User: How does this starting minibinder sit on its target, a choice-of-anchor A domain-containing protein?

Target: MAVTLALGISAKANAVELGAASDYNVFVLGDITQKYTDIEGKLAAGGNVNFVGGLGSRLANNSGNVVVAGQNLTLSNGQVYHGNAVYGGTANVSSNVGFPQGTLSKGNPIDFNAAGEELRSLSQYLATLTPTGQTTVQPWGAINLSGTGTAFNVFNLSGTDVSKTNYFEIKGDANSTILVNISGKDVSLQNFGFNILGTDKQKVIYNFYEATNLTASGIGIQGSILAPLANFNFNNGQVNGNVVVASLTGNGESHNYLFNGDLPSVPKTETYYNPPNTTNNNNPPTPTSVPEPANLPGLGLIALGFGIFRHKRNPTTCLK

Starting binder: MRRLSRATRELLDRYVEYLELADRADELGRGLGPASLGFTEADMDTIFRPQAAPDIPERWRRRR

In silico complex, binder last:
Amino acid sequence: MAVTLALGISAKANAVELGAASDYNVFVLGDITQKYTDIEGKLAAGGNVNFVGGLGSRLANNSGNVVVAGQNLTLSNGQVYHGNAVYGGTANVSSNVGFPQGTLSKGNPIDFNAAGEELRSLSQYLATLTPTGQTTVQPWGAINLSGTGTAFNVFNLSGTDVSKTNYFEIKGDANSTILVNISGKDVSLQNFGFNILGTDKQKVIYNFYEATNLTASGIGIQGSILAPLANFNFNNGQVNGNVVVASLTGNGESHNYLFNGDLPSVPKTETYYNPPNTTNNNNPPTPTSVPEPANLPGLGLIALGFGIFRHKRNPTTCLK
Amino acid sequence: MRRLSRATRELLDRYVEYLELADRADELGRGLGPASLGFTEADMDTIFRPQAAPDIPERWRRRR
Repeated sequence: MAVTLALGISAKANAVELGAASDYNVFVLGDITQKYTDIEGKLAAGGNVNFVGGLGSRLANNSGNVVVAGQNLTLSNGQVYHGNAVYGGTANVSSNVGFPQGTLSKGNPIDFNAAGEELRSLSQYLATLTPTGQTTVQPWGAINLSGTGTAFNVFNLSGTDVSKTNYFEIKGDANSTILVNISGKDVSLQNFGFNILGTDKQKVIYNFYEATNLTASGIGIQGSILAPLANFNFNNGQVNGNVVVASLTGNGESHNYLFNGDLPSVPKTETYYNPPNTTNNNNPPTPTSVPEPANLPGLGLIALGFGIFRHKRNPTTCLK
Repeated sequence: MRRLSRATRELLDRYVEYLELADRADELGRGLGPASLGFTEADMDTIFRPQAAPDIPERWRRRR
């Protein structure tokens, strides 16, 4: 029965829907600077990590690399729980920072350049998907997103509307995945609650596909953030999901409710043939996408059942 | 090694209360920050400094 596949209990151990970022509560392509906060899961940053607080408090013991800094790691107070910290450049870790079940070592376990290209490509691809649900913005600014009874629901929402709203609600079927594509280069989140009905916050992802400045204050975000271009300034609140951003500042908390919905894969448009070269002097190689037959669980085929469409997208996405 | 001062214990108790309020706000999709409840940067530095007291109350370990 197709229903048994929808249980997802056993299949979600291979959650690769956010690529290299999938297992990271917080995945920052550049720098993170946060003080007086906690990240309940794993942290990775391609640049420098400057952090005061607890890291990995909700992870199982022996979780491997809990903190990965692509460059310099600075930990002033707090603890790294349930695993290791790894840094690429230098480490400045105060003697009062504990590693009760792990070590601190130098290494580069993550290719942040490749991860960044993968995540930016995913964000751009998801933004091209045709909306399947209905977005309603009331005259007083309330936002209602209503799914259409399918397993995968796509909504378009303007950053301007979300920056001004005082009420936000998503209705979806049980276990359905919710993708919200949010436009705008500058988006601010405050003064509303996230009301998720019918489905789970771990099935919800907010794709800020063009935001370069994202701010959140005094807010409890229910779902995961995919904002690979954004400098995220986040204060006085929490995110209950993954955080994928270009940079992260502030005292906001990150809670380890990793995304476990299903997303369509970026189409692997690969050319096995490069054009006859006209200039080979220092030209960068064309990125080659290799098909990965085992990279897509069987649930990816279910996503194709949503009536795959490449119709017009919101013109704003094309105008950057 | 001595017990935590009364002022530090009271500060930590206020912080636990803040965490409980923040959890309730989170259930409504809202967020609170420590500054909204009057915590200074010096308070936060004290709160986040590791405590070596042998009798740290269990309530200060309310991470889930």

Advisor: Every structure and binding outcome here is a computational prediction, not a measurement. In the binder's first helix, Asp26 hydrogen-bonds to target Gln222 and Asn240. The following loop, through Gly29, Arg30 and Gly31, pairs backbones with target Gly220 and Gly218. In the second helix, Glu41, Met44 and Phe48 rest against target Tyr36, and Pro50 against target Asn96. In the tail, Arg63 forms a salt bridge with target Asp38, while Arg64 lies near the like-charged target Arg58.

User: Does the binder gain or lose affinity with alanine in place of Gly29, lysine in place of Arg63 and proline in place of Arg64?

Advisor: Neither; predicted affinity is about unchanged, so the start remains the running best. Ala29 meets target Gln222, but the backbone bond to target Gly220 goes. The tail sheds both its repulsion with target Arg58 and its salt bridge to target Asp38, so gains and losses may cancel.

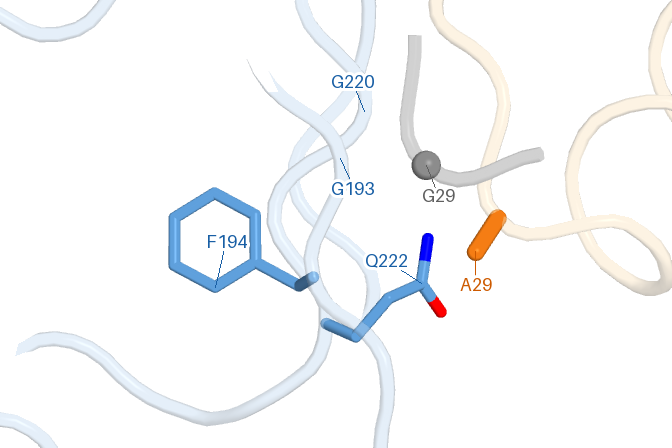
Alanine in place of Gly29 near target Gly220 and Gln222, with the old residue gray, the new orange and the target blue. Throughout, dashed lines are the polar contacts of just the one model drawn; the text goes by what most predictions agree on, which may be fewer bonds.

User: Describe how the design binds with tyrosine in place of Arg30.

Advisor: It is predicted to bind much as the running best does, and is not kept. The ring lies against target Phe192 and Gly193, perhaps offsetting lost hydrogen bonds to target Asn191 and Gly220.

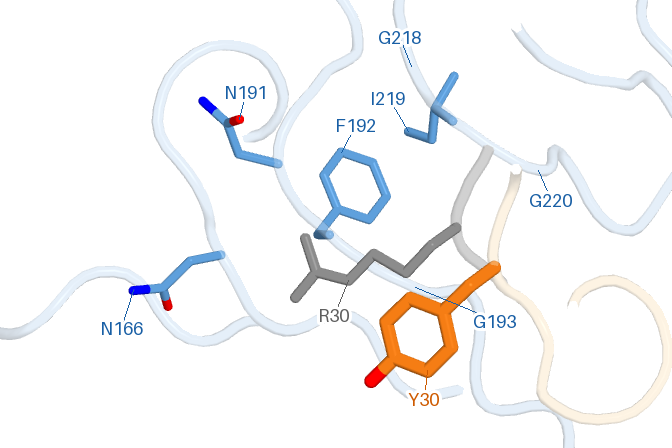
Tyrosine in place of Arg30, near target Asn191, Phe192 and Gly193.

User: Is the interaction likely to be reinforced by leucine in place of Gly29, histidine in place of Gly31 and tryptophan in place of Arg64?

Advisor: No, it is predicted to be severely undermined, and the mutations are dropped. No reliable pose emerges. The glycines may allow a loop shape needed for backbone pairing, but no single mutation can be blamed.

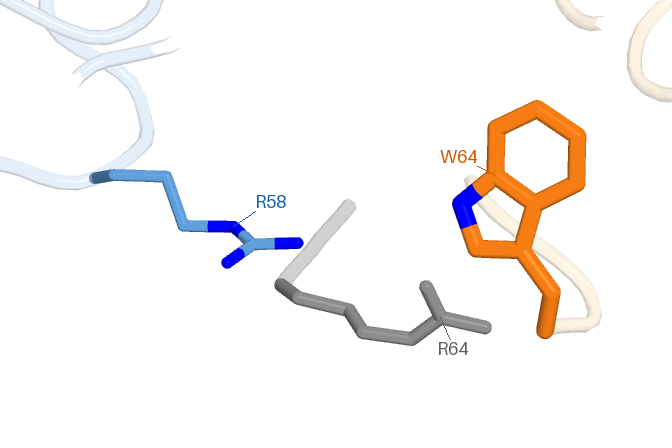
Tryptophan in place of Arg64, overlaid on the earlier pose beside target Arg58.

User: Classify the design with lysine in place of Tyr15 and serine in place of Leu32: affinity-enhancing, affinity-reducing or neutral?

Advisor: Strongly affinity-reducing in the prediction, so the running best stands. There, Tyr15 only grazes target Glu253, and Leu32 target Asn236 and Gly237. Such light contacts do not explain the loss, and the new design cannot be placed with confidence.

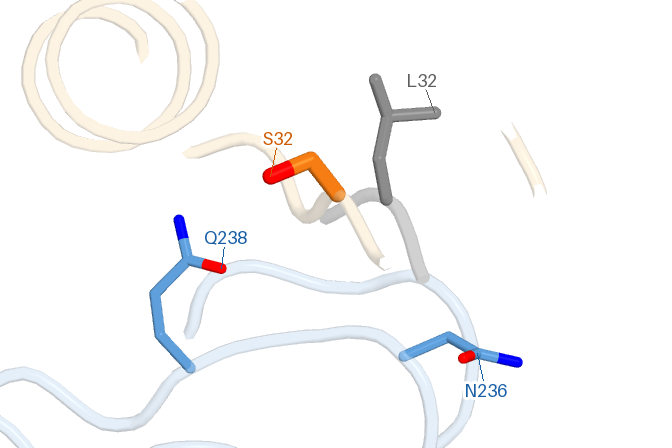
Serine in place of Leu32, with target Asn236 and Gln238.

User: With valine in place of Arg30 and histidine in place of Leu32, would the binder hold on more firmly?

Advisor: No, it is expected to hold about as firmly as before, and neither is kept. Both new residues hydrogen-bond to target Gln238 in a shifted pose, possibly compensating for the arginine's lost contacts with target Asn191, Phe192 and Gly220.

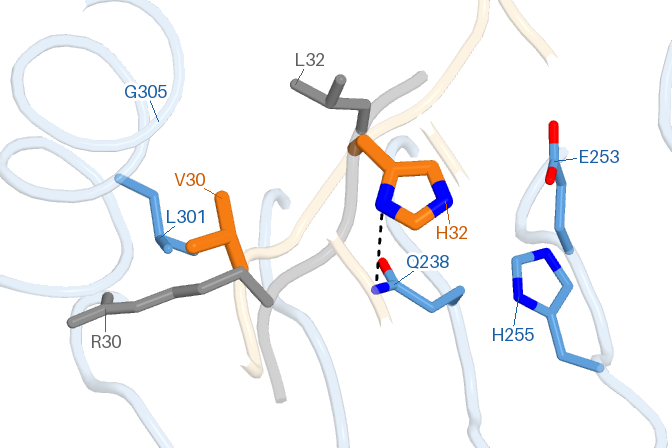
Valine in place of Arg30 and histidine in place of Leu32 near target Gln238, with the old binder overlaid on the new pose.

User: Is binding enhanced by phenylalanine in place of Leu32?

Advisor: Yes, predicted binding is greatly enhanced, and this becomes the running best. Where leucine only brushes target Asn236, Phe32 pairs backbones with it. The pose shifts, bringing binder Phe48 against target Asp38 and binder Arg64 into a salt bridge with that residue. Since the bond to Asn236 uses the backbone, the ring may help indirectly, by settling the loop.

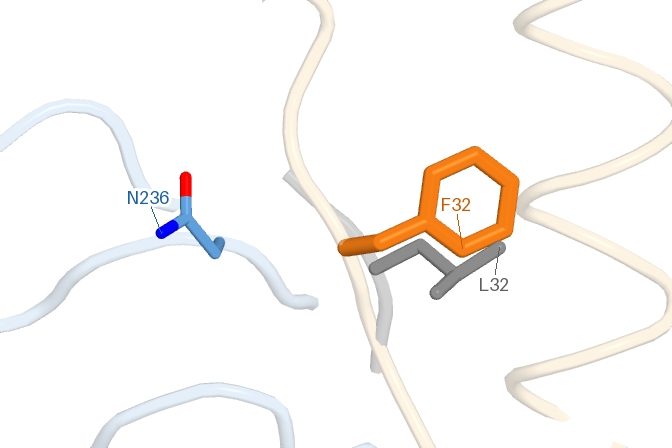
Phenylalanine in place of Leu32, beside target Asn236.

User: Tell me whether affinity rises or falls with isoleucine in place of Gly29, glutamine in place of Phe32 and tyrosine in place of Pro50.

Advisor: Predicted affinity falls sharply, so the running best stays. The original residues supply backbone bonds to target Gly220 and Asn236 and packing around target Asn96. Without a trustworthy new pose, the cause remains unclear.

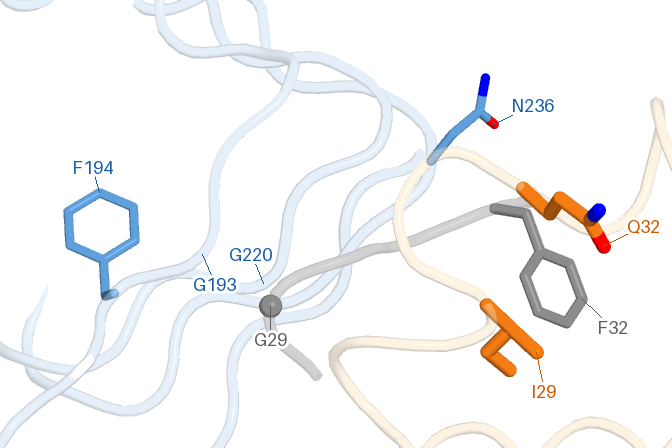
Isoleucine in place of Gly29 and glutamine in place of Phe32, overlaid on the earlier pose near target Gly220 and Asn236.

User: How does binding compare with the running best given tyrosine in place of Asp26, threonine in place of Phe32 and arginine in place of Phe48?

Advisor: It is computed to be far weaker, and the design is discarded. No dependable pose is found. Losing aspartate's hydrogen bonds to target Gln222 and Asn240, the ring against target Tyr36, or the loop's phenylalanine could each contribute.

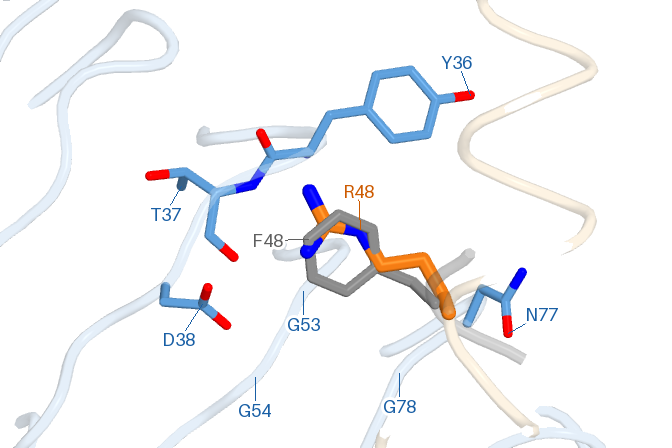
Arginine in place of Phe48, overlaid on the earlier pose near target Tyr36, Thr37 and Asp38.

User: Are tyrosine in place of Phe48 and glutamate in place of Pro50 likely to reinforce the interaction?

Advisor: Yes, it is predicted to be reinforced, and both join the running best. Tyr48 keeps the ring's packing on target Tyr36, Thr37 and Gly53, while adding hydrogen bonds to target Asp38 and the backbone of target Tyr36 and Thr37. Glu50 gives up proline's packing and finds no lasting partner. The new hydroxyl is a plausible contributor, though the mutations are not tested separately.

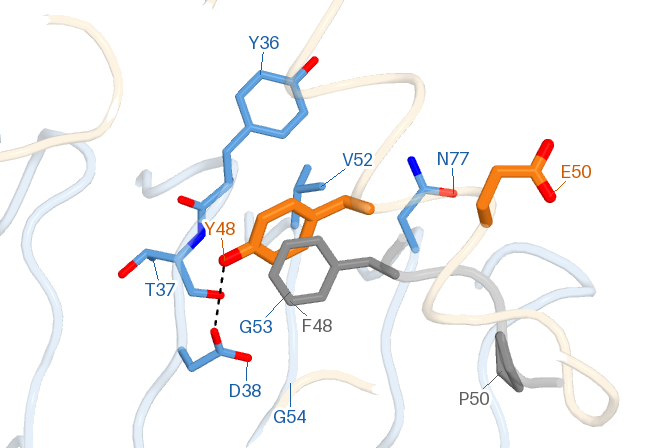
Tyrosine in place of Phe48 and glutamate in place of Pro50, with target Tyr36, Thr37, Asp38 and Gly53.

User: How would you classify aspartate in place of Glu41, lysine in place of Arg62 and tyrosine in place of Arg63?

Advisor: Affinity-enhancing, as modelled, and all three are carried forward. Arg63 has no stable contact by this stage, whereas Tyr63 lies against target Asp38, Glu40, Ser57 and Arg58 and hydrogen-bonds to that glutamate. An uncharged polar ring may suit this patch of mixed charges. Lys62 retains the salt bridge to target Asp38 and adds one to target Glu253. The shorter Asp41 still touches target Tyr36 but loses the bridge to target Lys35. The credit belongs to the set.

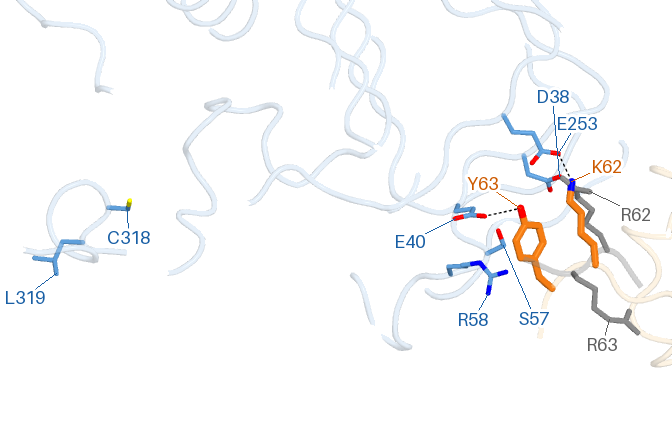
Tyrosine in place of Arg63 and lysine in place of Arg62, with target Asp38, Glu40, Arg58 and Glu253.

User: Would the binder grip more firmly with phenylalanine in place of Tyr48 and arginine in place of Lys62?

Advisor: No, less firmly by prediction, so neither is adopted. Arg62 keeps both salt bridges, but Phe48 loses the hydrogen bond and packing with target Asp38. Binder Asp45 also loses its bonds to target Tyr36 and Asn77 as the pose moves. This again suggests that the hydroxyl matters, without isolating it.

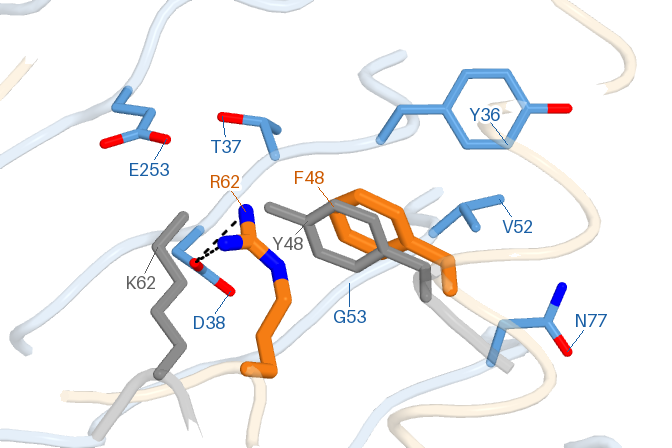
Phenylalanine in place of Tyr48 and arginine in place of Lys62, with target Tyr36, Asp38 and Glu253.

User: Do leucine in place of Phe32 and serine in place of Ala52 enhance binding?

Advisor: No, predicted binding is diminished, and the running best stands. Ser52 trades alanine's packing on target Asn77 and Gly78 for a hydrogen bond to the latter's backbone. Residue 32 only skims the target in either design, yet binder Gly31 and Gly33 lose their backbone bonds to target Ile219 and Asn236. That fits phenylalanine shaping the loop, although serine may share the blame.

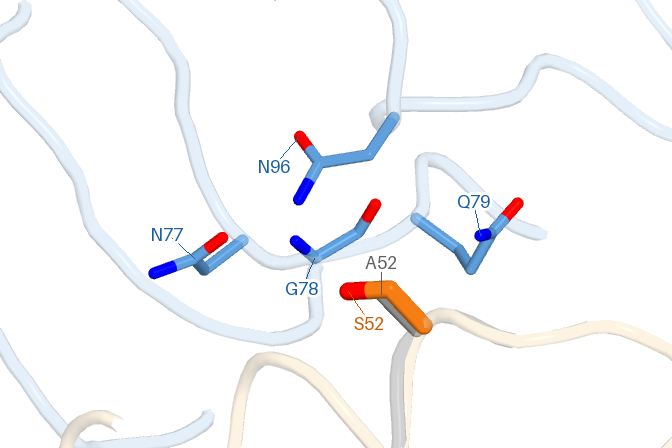
Serine in place of Ala52 near target Asn77, Gly78 and Gln79, with the old binder overlaid on the new pose.

User: Is affinity gained or lost with asparagine in place of Arg30?

Advisor: Neither; computed affinity is about the same, and Arg30 stays. Arginine touches target Gly193 and bonds through its backbone to target Gln238, while asparagine makes only glancing contacts. The long side chain appears dispensable.

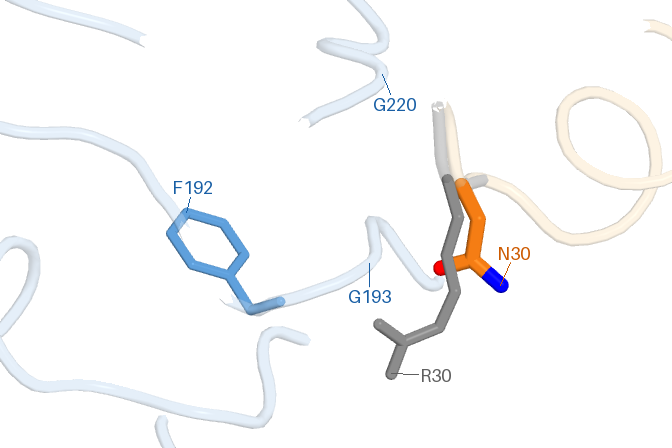
Asparagine in place of Arg30, near target Phe192, Gly193 and Gly220.

User: Describe binding with lysine in place of Gly29.

Advisor: It is predicted to be much weaker than in the running best, so glycine stays. Lys29 leans on target Gln222, and glycine's backbone bond to target Phe194 disappears. Binder Asp26 loses its bond to target Gln222, and binder Gly31 its bond to target Ile219. A long side chain probably crowds the loop out of position.

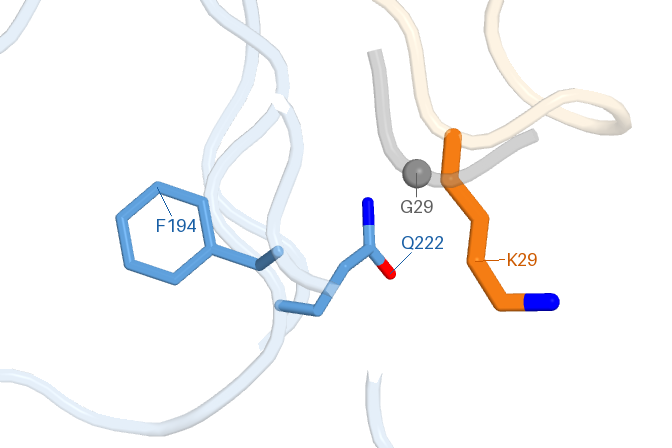
Lysine in place of Gly29, near target Phe194 and Gln222.

User: Which design is best overall?

Advisor: The one carrying Phe32, Asp41, Tyr48, Glu50, Lys62 and Tyr63. It is predicted to bind far better than the start, with a confidently modelled interface.

Final binder: MRRLSRATRELLDRYVEYLELADRADELGRGFGPASLGFTDADMDTIYREQAAPDIPERWRKYR

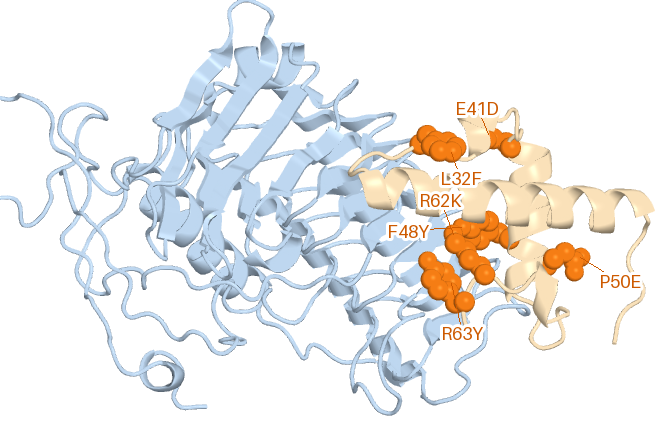
The final complex, with the target pale blue, the binder pale orange and side chains that differ from the start as orange spheres.

User: What does this target want from a binder?

Advisor: The predictions favor a loop whose glycines at 29, 31 and 33 pair backbones with target Phe194, Ile219 and Asn236. Phenylalanine at 32 is the only gain traced to a single mutation, while position 30 tolerates varied side chains.

Around that loop, the favored design places Asp26 among the amides of target Gln222, Gln238 and Asn240, and gathers Asp41, Met44, Asp45 and Tyr48 on target Tyr36. It offers a hydroxyl-bearing ring at 48 for target Asp38, a small residue at 52 against target Gly78, a positive charge at 62 for target Asp38 and Glu253, and a polar aromatic at 63 for target Glu40.

The predictions argue against bulk at binder position 29, although alanine is tolerated in one combination. Serine, threonine or glutamine at 32, tyrosine at 26, histidine at 31 and arginine at 48 also look risky, though each appears only alongside other mutations.